# Tuning a nanobody against a fungal DUF1275 protein

The target is a DUF1275 domain-containing protein from the leotiomyceta fungi, possibly just one domain of it. The site is a mostly helical surface, with adjoining loops, that mixes polar, charged and aromatic side chains.

Target sequence: MRDESHLRNILLPHKCHLMASRLSHLGDAISLLIAGLYTVAGQAHFTDRLTPDLASNIETMTQNTYVAFGGLGMNYAPFKQFLGAFDLGAAILLWRRPTRRAGLLTAVIGFGGGLYGQISTGKDITQVAAFLGLALVGLLCSR

Starting nanobody: EVQLVESGGGLVQAGGSLRLSCVASGIIPDDSFLAWYRQPPGNERDWVATIKESITNYADSVKGRFTVSRDNAKNTLYLQMNSLEPEDTATYYCWDPDNQIWGQGTLVTVSS

Folding the sequences together gives this model.
């Protein structure tokens, strides 16, 4: 009886270490996926040469966001540039391991803002809500 | 100084069509962001449509019935309104956020 309990006690730290490692790897995987998405979306605010269909979709979402937030008091062109810089900045934070948690928080803010923009203009929210959920899972997995 | 002047409003029966125009008195860049809004009687101003270059966007309540377009040679923004409903009754405004300018509005009344 006592020898079996002793063996279990030896093995418990190993199982906790493996579980923590799996959660850390999941958080890293989510962060890199979101970093890629924000890189591609961020460049699409500035050019349509690399991803023309995405740039068209991003323009529509930017119009929705501008309408929803009153452009934060900006004219449209500076507002669009701000969103592009925000996306690329979030991508940089997510790409680097030391800043990954800050990048996930930034992504939650970005996807949350996008969600509000879609709700306010009566547009489909499925994709942005899914990405917001993914970013929140990434935060829970990161430490 | 740029001024925006809407025209084309009026009384129309449900199911009818109208085309609104918004003429700018100054030069507006060909790639500028322009919009249509409307204010129903006794209500807040609501977004209707936006256009930048060839990219158009519409509120769900008007999608498929309204078409925004622009003629840069005439410095004019258009809103083609088809299949009008009494709920479309409002004062319609054009908006140029890059110059922070609203038009004076044109009244559209849709009767049953």
């Amino acid at each position: 009886m006592r020898d079996e309990s002793h063996l279990r006690n030896i093995l418990l730290p190993h199982k906790c270490h493996l579980m923590a490692s799996r959660l850390s790897h999941l958080g890293d995987a989510i962060s890199l996926l979101i970093a890629g998405l924000y890189t591609v979306a961020g460049q699409a605010h500035f050019t349509d040469r690399l991803t023309p269909d995405l740039a068209s979709n991003i323009e529509t979402m930017t119009q929705n966001t501008y309408v929803a937030f009153g452009g934060l008091g900006m004219n449209y062109a500076p507002f669009k540039q701000f969103l592009g810089a925000f996306d690329l900045g979030a991508a940089i934070l997510l790409w680097r391991r030391p800043t990954r948690r800050a990048g996930l928080l930034t992504a939650v803010i970005g996807f949350g803002g996008g969600l509000y923009g879609q709700i306010s203009t009566g547009k489909d929210i499925t994709q942005v809500a899914a990405f917001l959920g993914l970013a929140l899972v990434g935060l829970l997995c990161s430490r | 100084e740029v001024q925006l002047v809407e025209s084309g409003g009026g009384l129309v029966q449900a199911g009818g069509s109208l085309r609104l125009s918004c003429v700018a008195s100054g030069i507006i860049p060909d790639d500028s962001f322009l919009a249509w809004y409307r204010q129903p009687p006794g209500n807040e101003r609501d977004w209707v449509a936006t256009i930048k270059e060839s990219i158009t966007n519409y509120a769900d309540s008007v999608k498929g019935r309204f078409t925004v377009s622009r003629d840069n040679a005439k410095n004019t923004l258009y809103l083609q309104m088809n299949s009008l409903e009494p709920e479309d009754t409002a004062t319609y405004y054009c908006w140029d956020p890059d110059n922070q300018i609203w038009g004076q509005g044109t009244l559209v009344t849709v009767s049953s």

Nothing here is measured: structures and effects on binding are all model predictions. Residues are numbered sequentially along each chain, not by an antibody scheme. Each variant is made from, and compared with, the best design so far, the incumbent. The first incumbent is the starting nanobody, which the model cannot place reliably on the target.

## 1. F33N

Binder F33, in CDR1, has no assignable partners as it gives way to a small amide. Evaluated in the model, F33N hurts binding. The variant is also unplaced, so contacts offer no explanation.

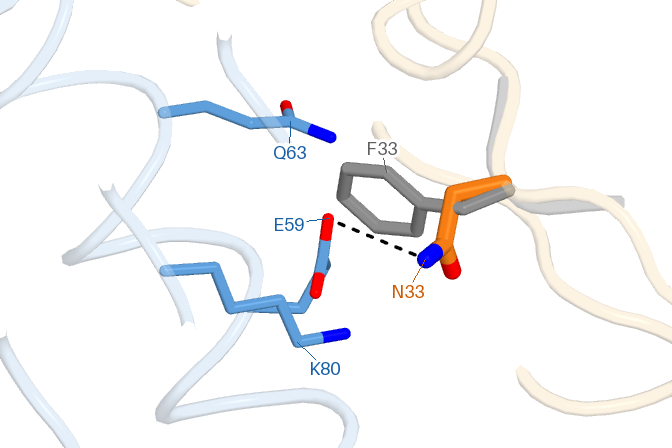
F33N near target E59, Q63 and K80, with the old binder laid onto the new pose; in close-ups the old side chain is gray, the new one orange and target residues blue. The close-ups each come from a single predicted structure, whose polar contacts are dashed; a bond that most other predictions lack is treated as absent in the text.

## 2. T50S and D98G

Binder T50 in CDR2 loses a methyl group and D98 in CDR3 its whole side chain; neither has known contacts yet. Predicted affinity decreases relative to the incumbent. No dependable pose emerges, and the two effects cannot be separated.

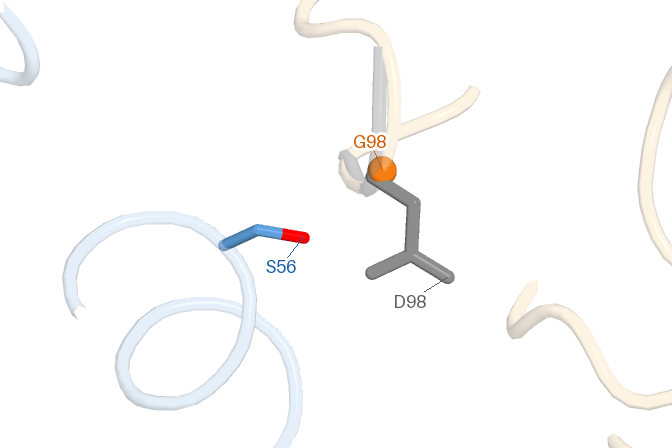
D98G near target S56, with the old binder laid onto the new pose.

## 3. F33P

Binder F33, still without defined partners, becomes proline. Computed affinity worsens, and the docking remains uncertain. Proline may constrain CDR1 unhelpfully, but there is no interface to check that against.

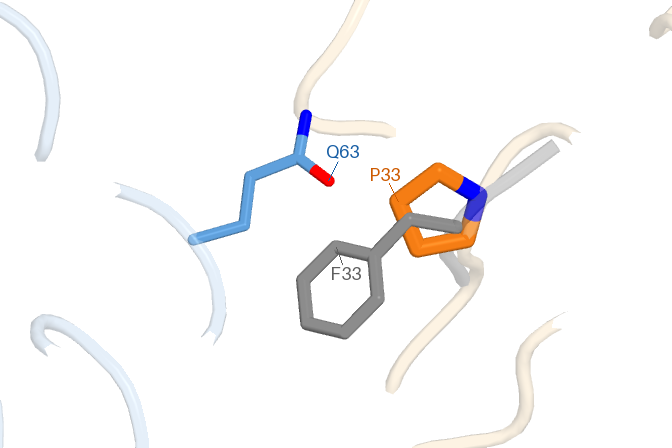
F33P near target Q63, with the old binder laid onto the new pose.

## 4. T56S and N57L

These substitutions trim binder T56 and make N57 hydrophobic, at CDR2 positions with no established contacts. What the pair does is reduce predicted binding. With no trustworthy pose the cause stays open, and the starting nanobody remains the incumbent.

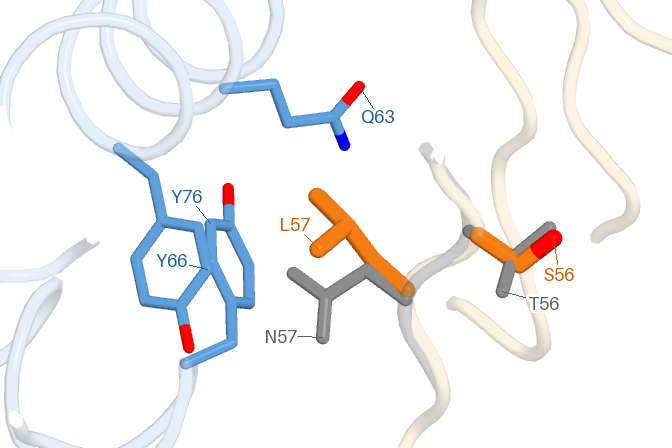
T56S and N57L near target Q63, Y66 and Y76, with the old binder laid onto the new pose.

## 5. F33L and K52R

Binder F33 becomes leucine and K52, in CDR2, becomes arginine; neither has a defined partner beforehand. The modelled complex binds more tightly than the incumbent's, and both substitutions carry forward.

There is now a credible interface. L33 rests against target Q63, Y66 and Y76. R52 forms a salt bridge with target E59 and leans on Y76, though it also sits near the like charge of K80. Hydrophobic contact beside an ion pair plausibly anchors the binder, but neither substitution can be credited alone.

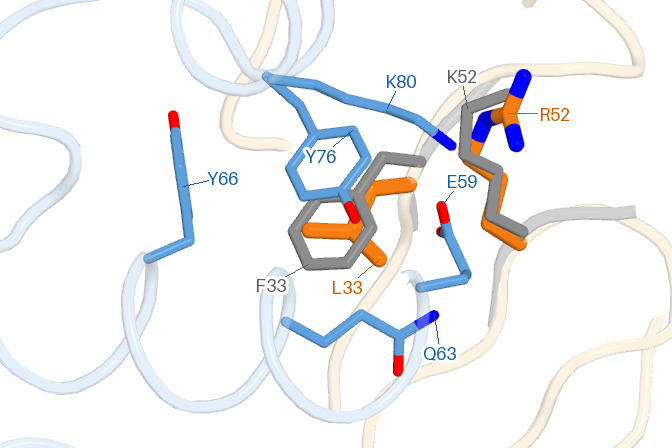
F33L and K52R with target E59, Q63, Y66, Y76 and K80.

## 6. L33E and W95Y

Binder L33 lies against target Q63, Y66 and Y76, while W95 in CDR3 only grazes Y66. When evaluated, L33E with W95Y hurts predicted binding. The pose is no longer reliable. Burying a carboxylate against two aromatic rings is the likelier cost, although W95Y may contribute.

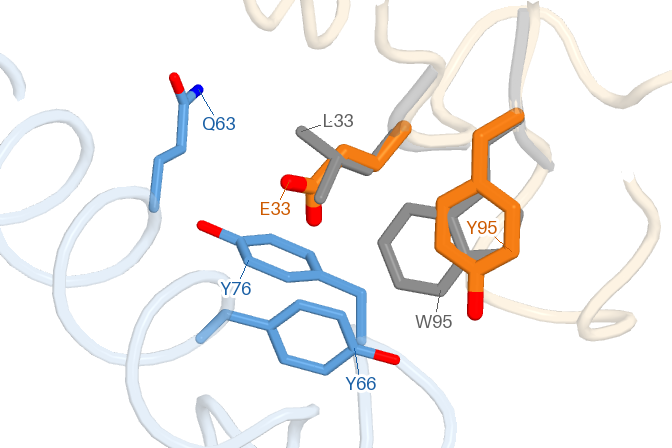
L33E and W95Y laid onto the earlier design's pose, with target Q63, Y66 and Y76.

## 7. I55L

Binder I55, in CDR2, nestles against target S56 and E59, and is exchanged for its isomer leucine. Predicted affinity decreases sharply, and the model loses track of where the binder sits. Size and hydrophobicity are essentially unchanged, so shape is the probable issue: isoleucine branches next to the backbone, leucine one carbon further out.

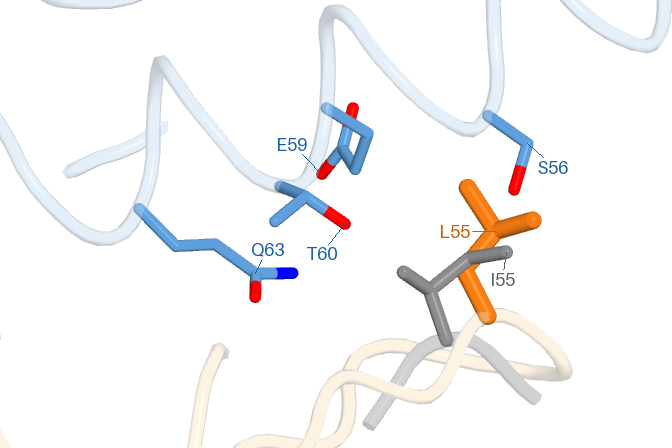
I55L with target S56, E59, T60 and Q63.

## 8. T50F and R52H

Binder T50 hydrogen-bonds to target Q63, while R52 pairs with E59 and touches Y76, close to K80. With phenylalanine and histidine in their places, computed affinity improves, and this becomes the incumbent.

F50 lies against target Q63 and V67. H52 hydrogen-bonds to E59 and fits against both E59 and Y76. Elsewhere, binder N57 gains a hydrogen bond to Q63, and binder D60 loses contact with target G122. The phenyl ring probably adds useful buried surface, while a largely neutral histidine can engage E59 without repelling K80. Their separate shares are unknown.

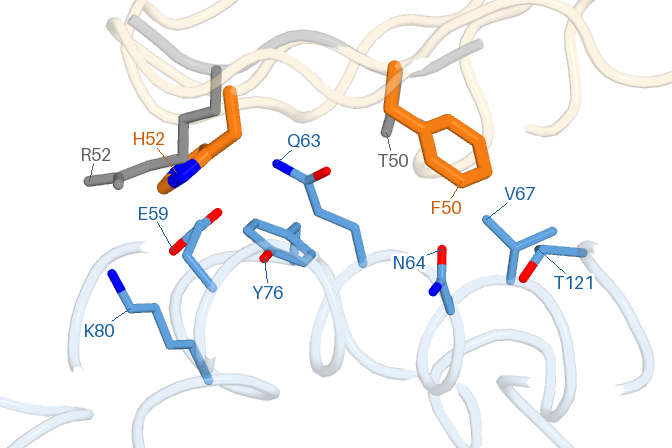
T50F and R52H with target E59, Q63, N64, V67, Y76, K80 and T121.

## 9. D31Q

Binder D31, in CDR1, just brushes target Y76 and A77, and becomes a longer, neutral glutamine. The effect of D31Q is to reduce predicted binding, so aspartate stays. Q31 finds no lasting partner. Such marginal contacts hardly explain the loss; aspartate may instead help through loop conformation or charge.

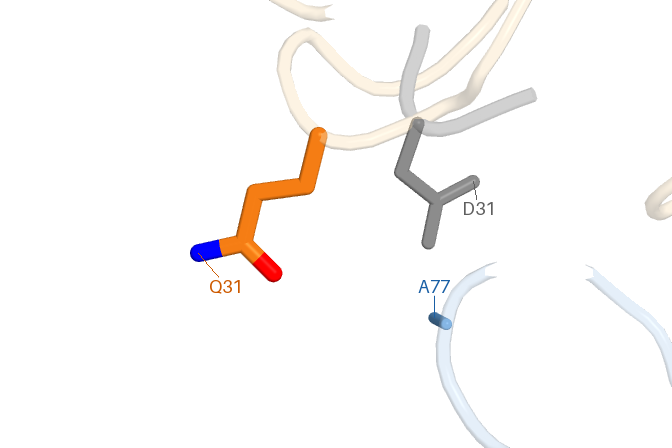
D31Q beside target A77.

## 10. L33F

Binder L33, which contacts target Q63, Y66 and Y76, reverts to phenylalanine. This complex is predicted to bind much more tightly than the incumbent's, and the variant takes over.

F33 keeps those partners and also reaches target V67. Binder W47 gains a hydrogen bond to the target T121 backbone, and the binder I55 backbone gains one to Q63, while binder N57 loses its bond to K123. The ring likely fills the space by the tyrosines better than leucine does. The unplaced starting design had F33 too, so its value seems to depend on what occupies positions 50 and 52.

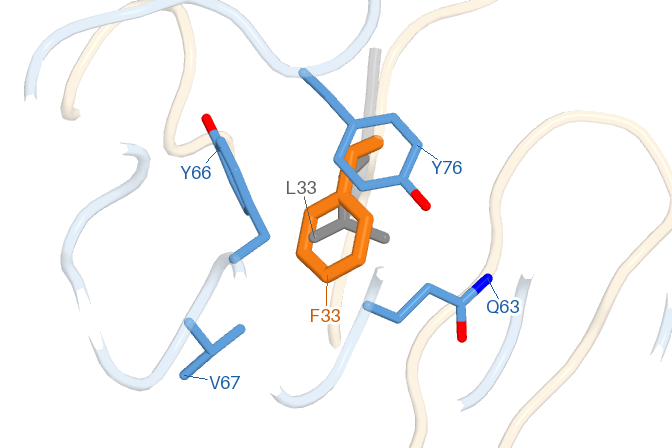
L33F with target Q63, Y66, V67 and Y76.

## 11. F33I and H52N

Binder F33 sits among target Q63, Y66, V67 and Y76, while H52 bonds to E59 and touches Y76. Evaluation of F33I with H52N predicts far weaker binding. No clear pose survives. Both substitutions remove a ring next to Y76, which probably leaves the interface underfilled, though either could dominate.

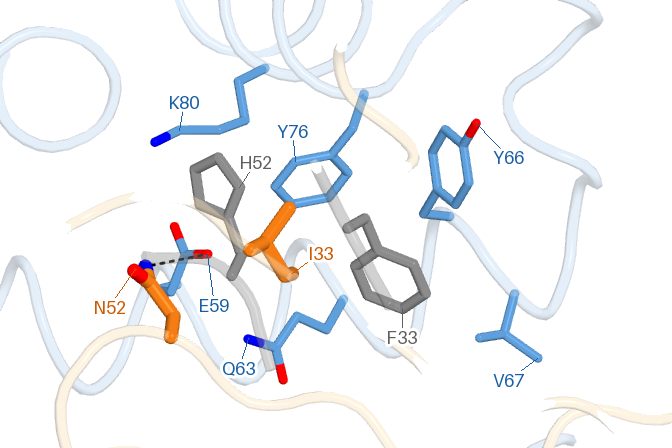
F33I and H52N with target E59, Q63, Y66, V67, Y76 and K80.

## 12. D31Y and P97E

Binder D31 now only skims target A77, while P97 in CDR3 rests on Y66. With tyrosine and glutamate substituted, modelled affinity decreases greatly, and the placement becomes uncertain. Glutamate may loosen CDR3 and put charge against an aromatic face, but losing D31 was already unfavorable in variant 9, so both could matter.

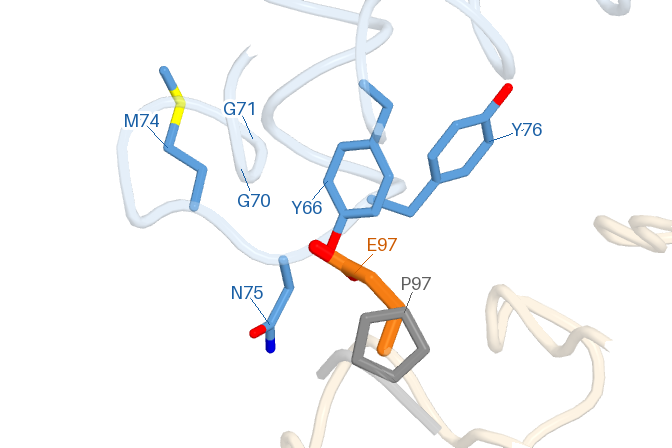
P97E laid onto the earlier design's pose, with target Y66, G70, G71, M74, N75 and Y76.

## 13. I55M

Binder I55 touches target S56 and E59, and its backbone hydrogen-bonds to Q63. With methionine here, computed affinity worsens markedly.

M55 still reaches S56 and E59, but the backbone bond is gone, and binder H52 no longer sits snugly against E59. Taken with I55L, this suggests that isoleucine's β-branch holds CDR2 in a shape that other hydrophobic residues of similar size do not.

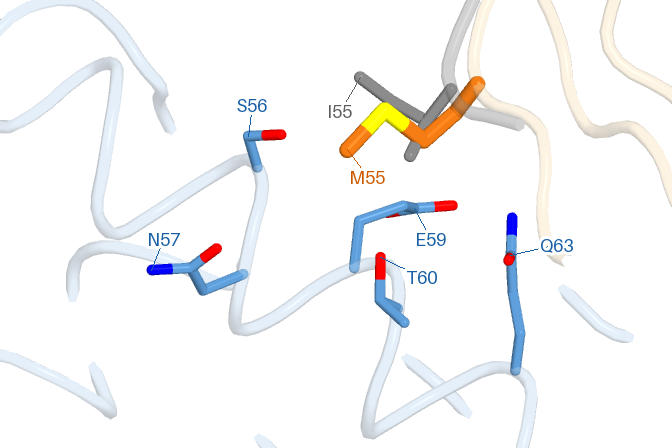
I55M with target S56, N57, E59, T60 and Q63.

## 14. I51L and D98R

Binder I51, in CDR2, has only glancing contact with target Q63. Binder D98 hydrogen-bonds to target Y66 and the Y76 backbone, and lies against N75. What I51L and D98R do together is cut predicted binding severely, leaving no dependable pose. A long, positive arginine is unlikely to reproduce aspartate's short-range bonds, although I51L could also disturb CDR2.

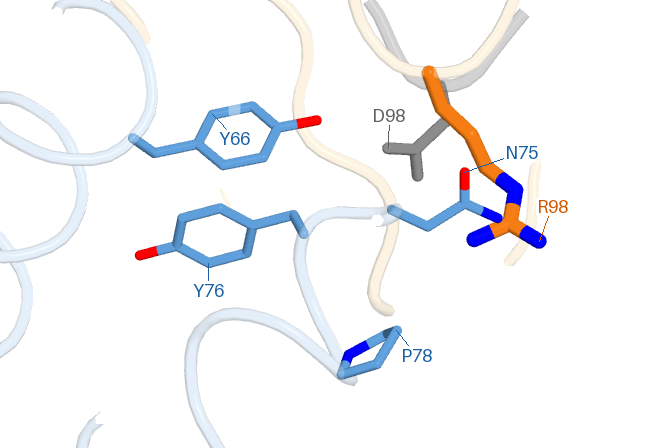
D98R laid onto the earlier design's pose, with target Y66, N75, Y76 and P78.

## 15. H52Q and D98H

Binder H52 engages target E59 and Y76, and D98 engages Y66, N75 and the Y76 backbone. The complex with glutamine and histidine at these positions is predicted to bind far less tightly than the incumbent's. The model cannot settle on a pose. Both new side chains can hydrogen-bond, so precise geometry or the lost negative charge probably matters, but the blame cannot be divided.

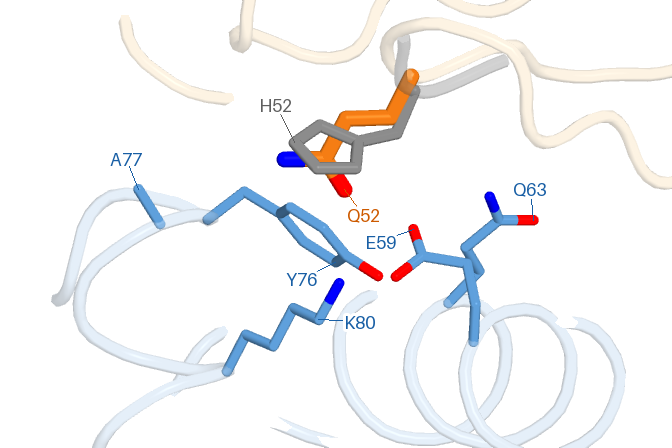
H52Q laid onto the earlier design's pose, with target E59, Q63, Y76, A77 and K80.

## The resulting design

The best design is variant 10, with a confidently modelled interface and far better predicted binding than the start. Because position 33 returns to phenylalanine, it differs from the start only by T50F and K52H.

Final sequence: EVQLVESGGGLVQAGGSLRLSCVASGIIPDDSFLAWYRQPPGNERDWVAFIHESITNYADSVKGRFTVSRDNAKNTLYLQMNSLEPEDTATYYCWDPDNQIWGQGTLVTVSS

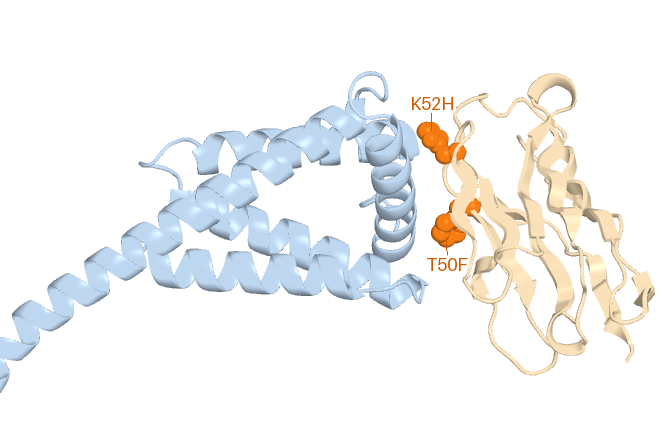
The whole final complex, with the target pale blue, the binder pale orange and side chains that differ from the start as orange spheres.

## What this target wants

The predictions favor aromatic rings over the patch formed by target Q63, Y66, V67 and Y76. Binder F33 has the clearest support, with F50 beside it and P97 against Y66. At binder 52 they favor histidine, which meets target E59 and Y76 without placing a full positive charge by K80. At 55 they favor isoleucine over leucine or methionine, and at 31 aspartate, despite its scant contact.

Polar contacts surround this center. Binder D98 bonds to target Y66 and the Y76 backbone, and binder N57 to Q63, N64 and the T60 backbone. Target K123 forms a salt bridge with binder D60 and bonds to the binder Y58 backbone, while binder W47 lies along target T121 and K123. Of these binder positions, only 98 is varied once a pose exists, and never alone.

The predictions argue against negative charge facing the target tyrosines from binder 33 or 97, amides at 52, and replacing D98, though that evidence comes from paired substitutions. They also warn against assuming that a conservative swap is harmless: here, shape appears to count as much as chemical class.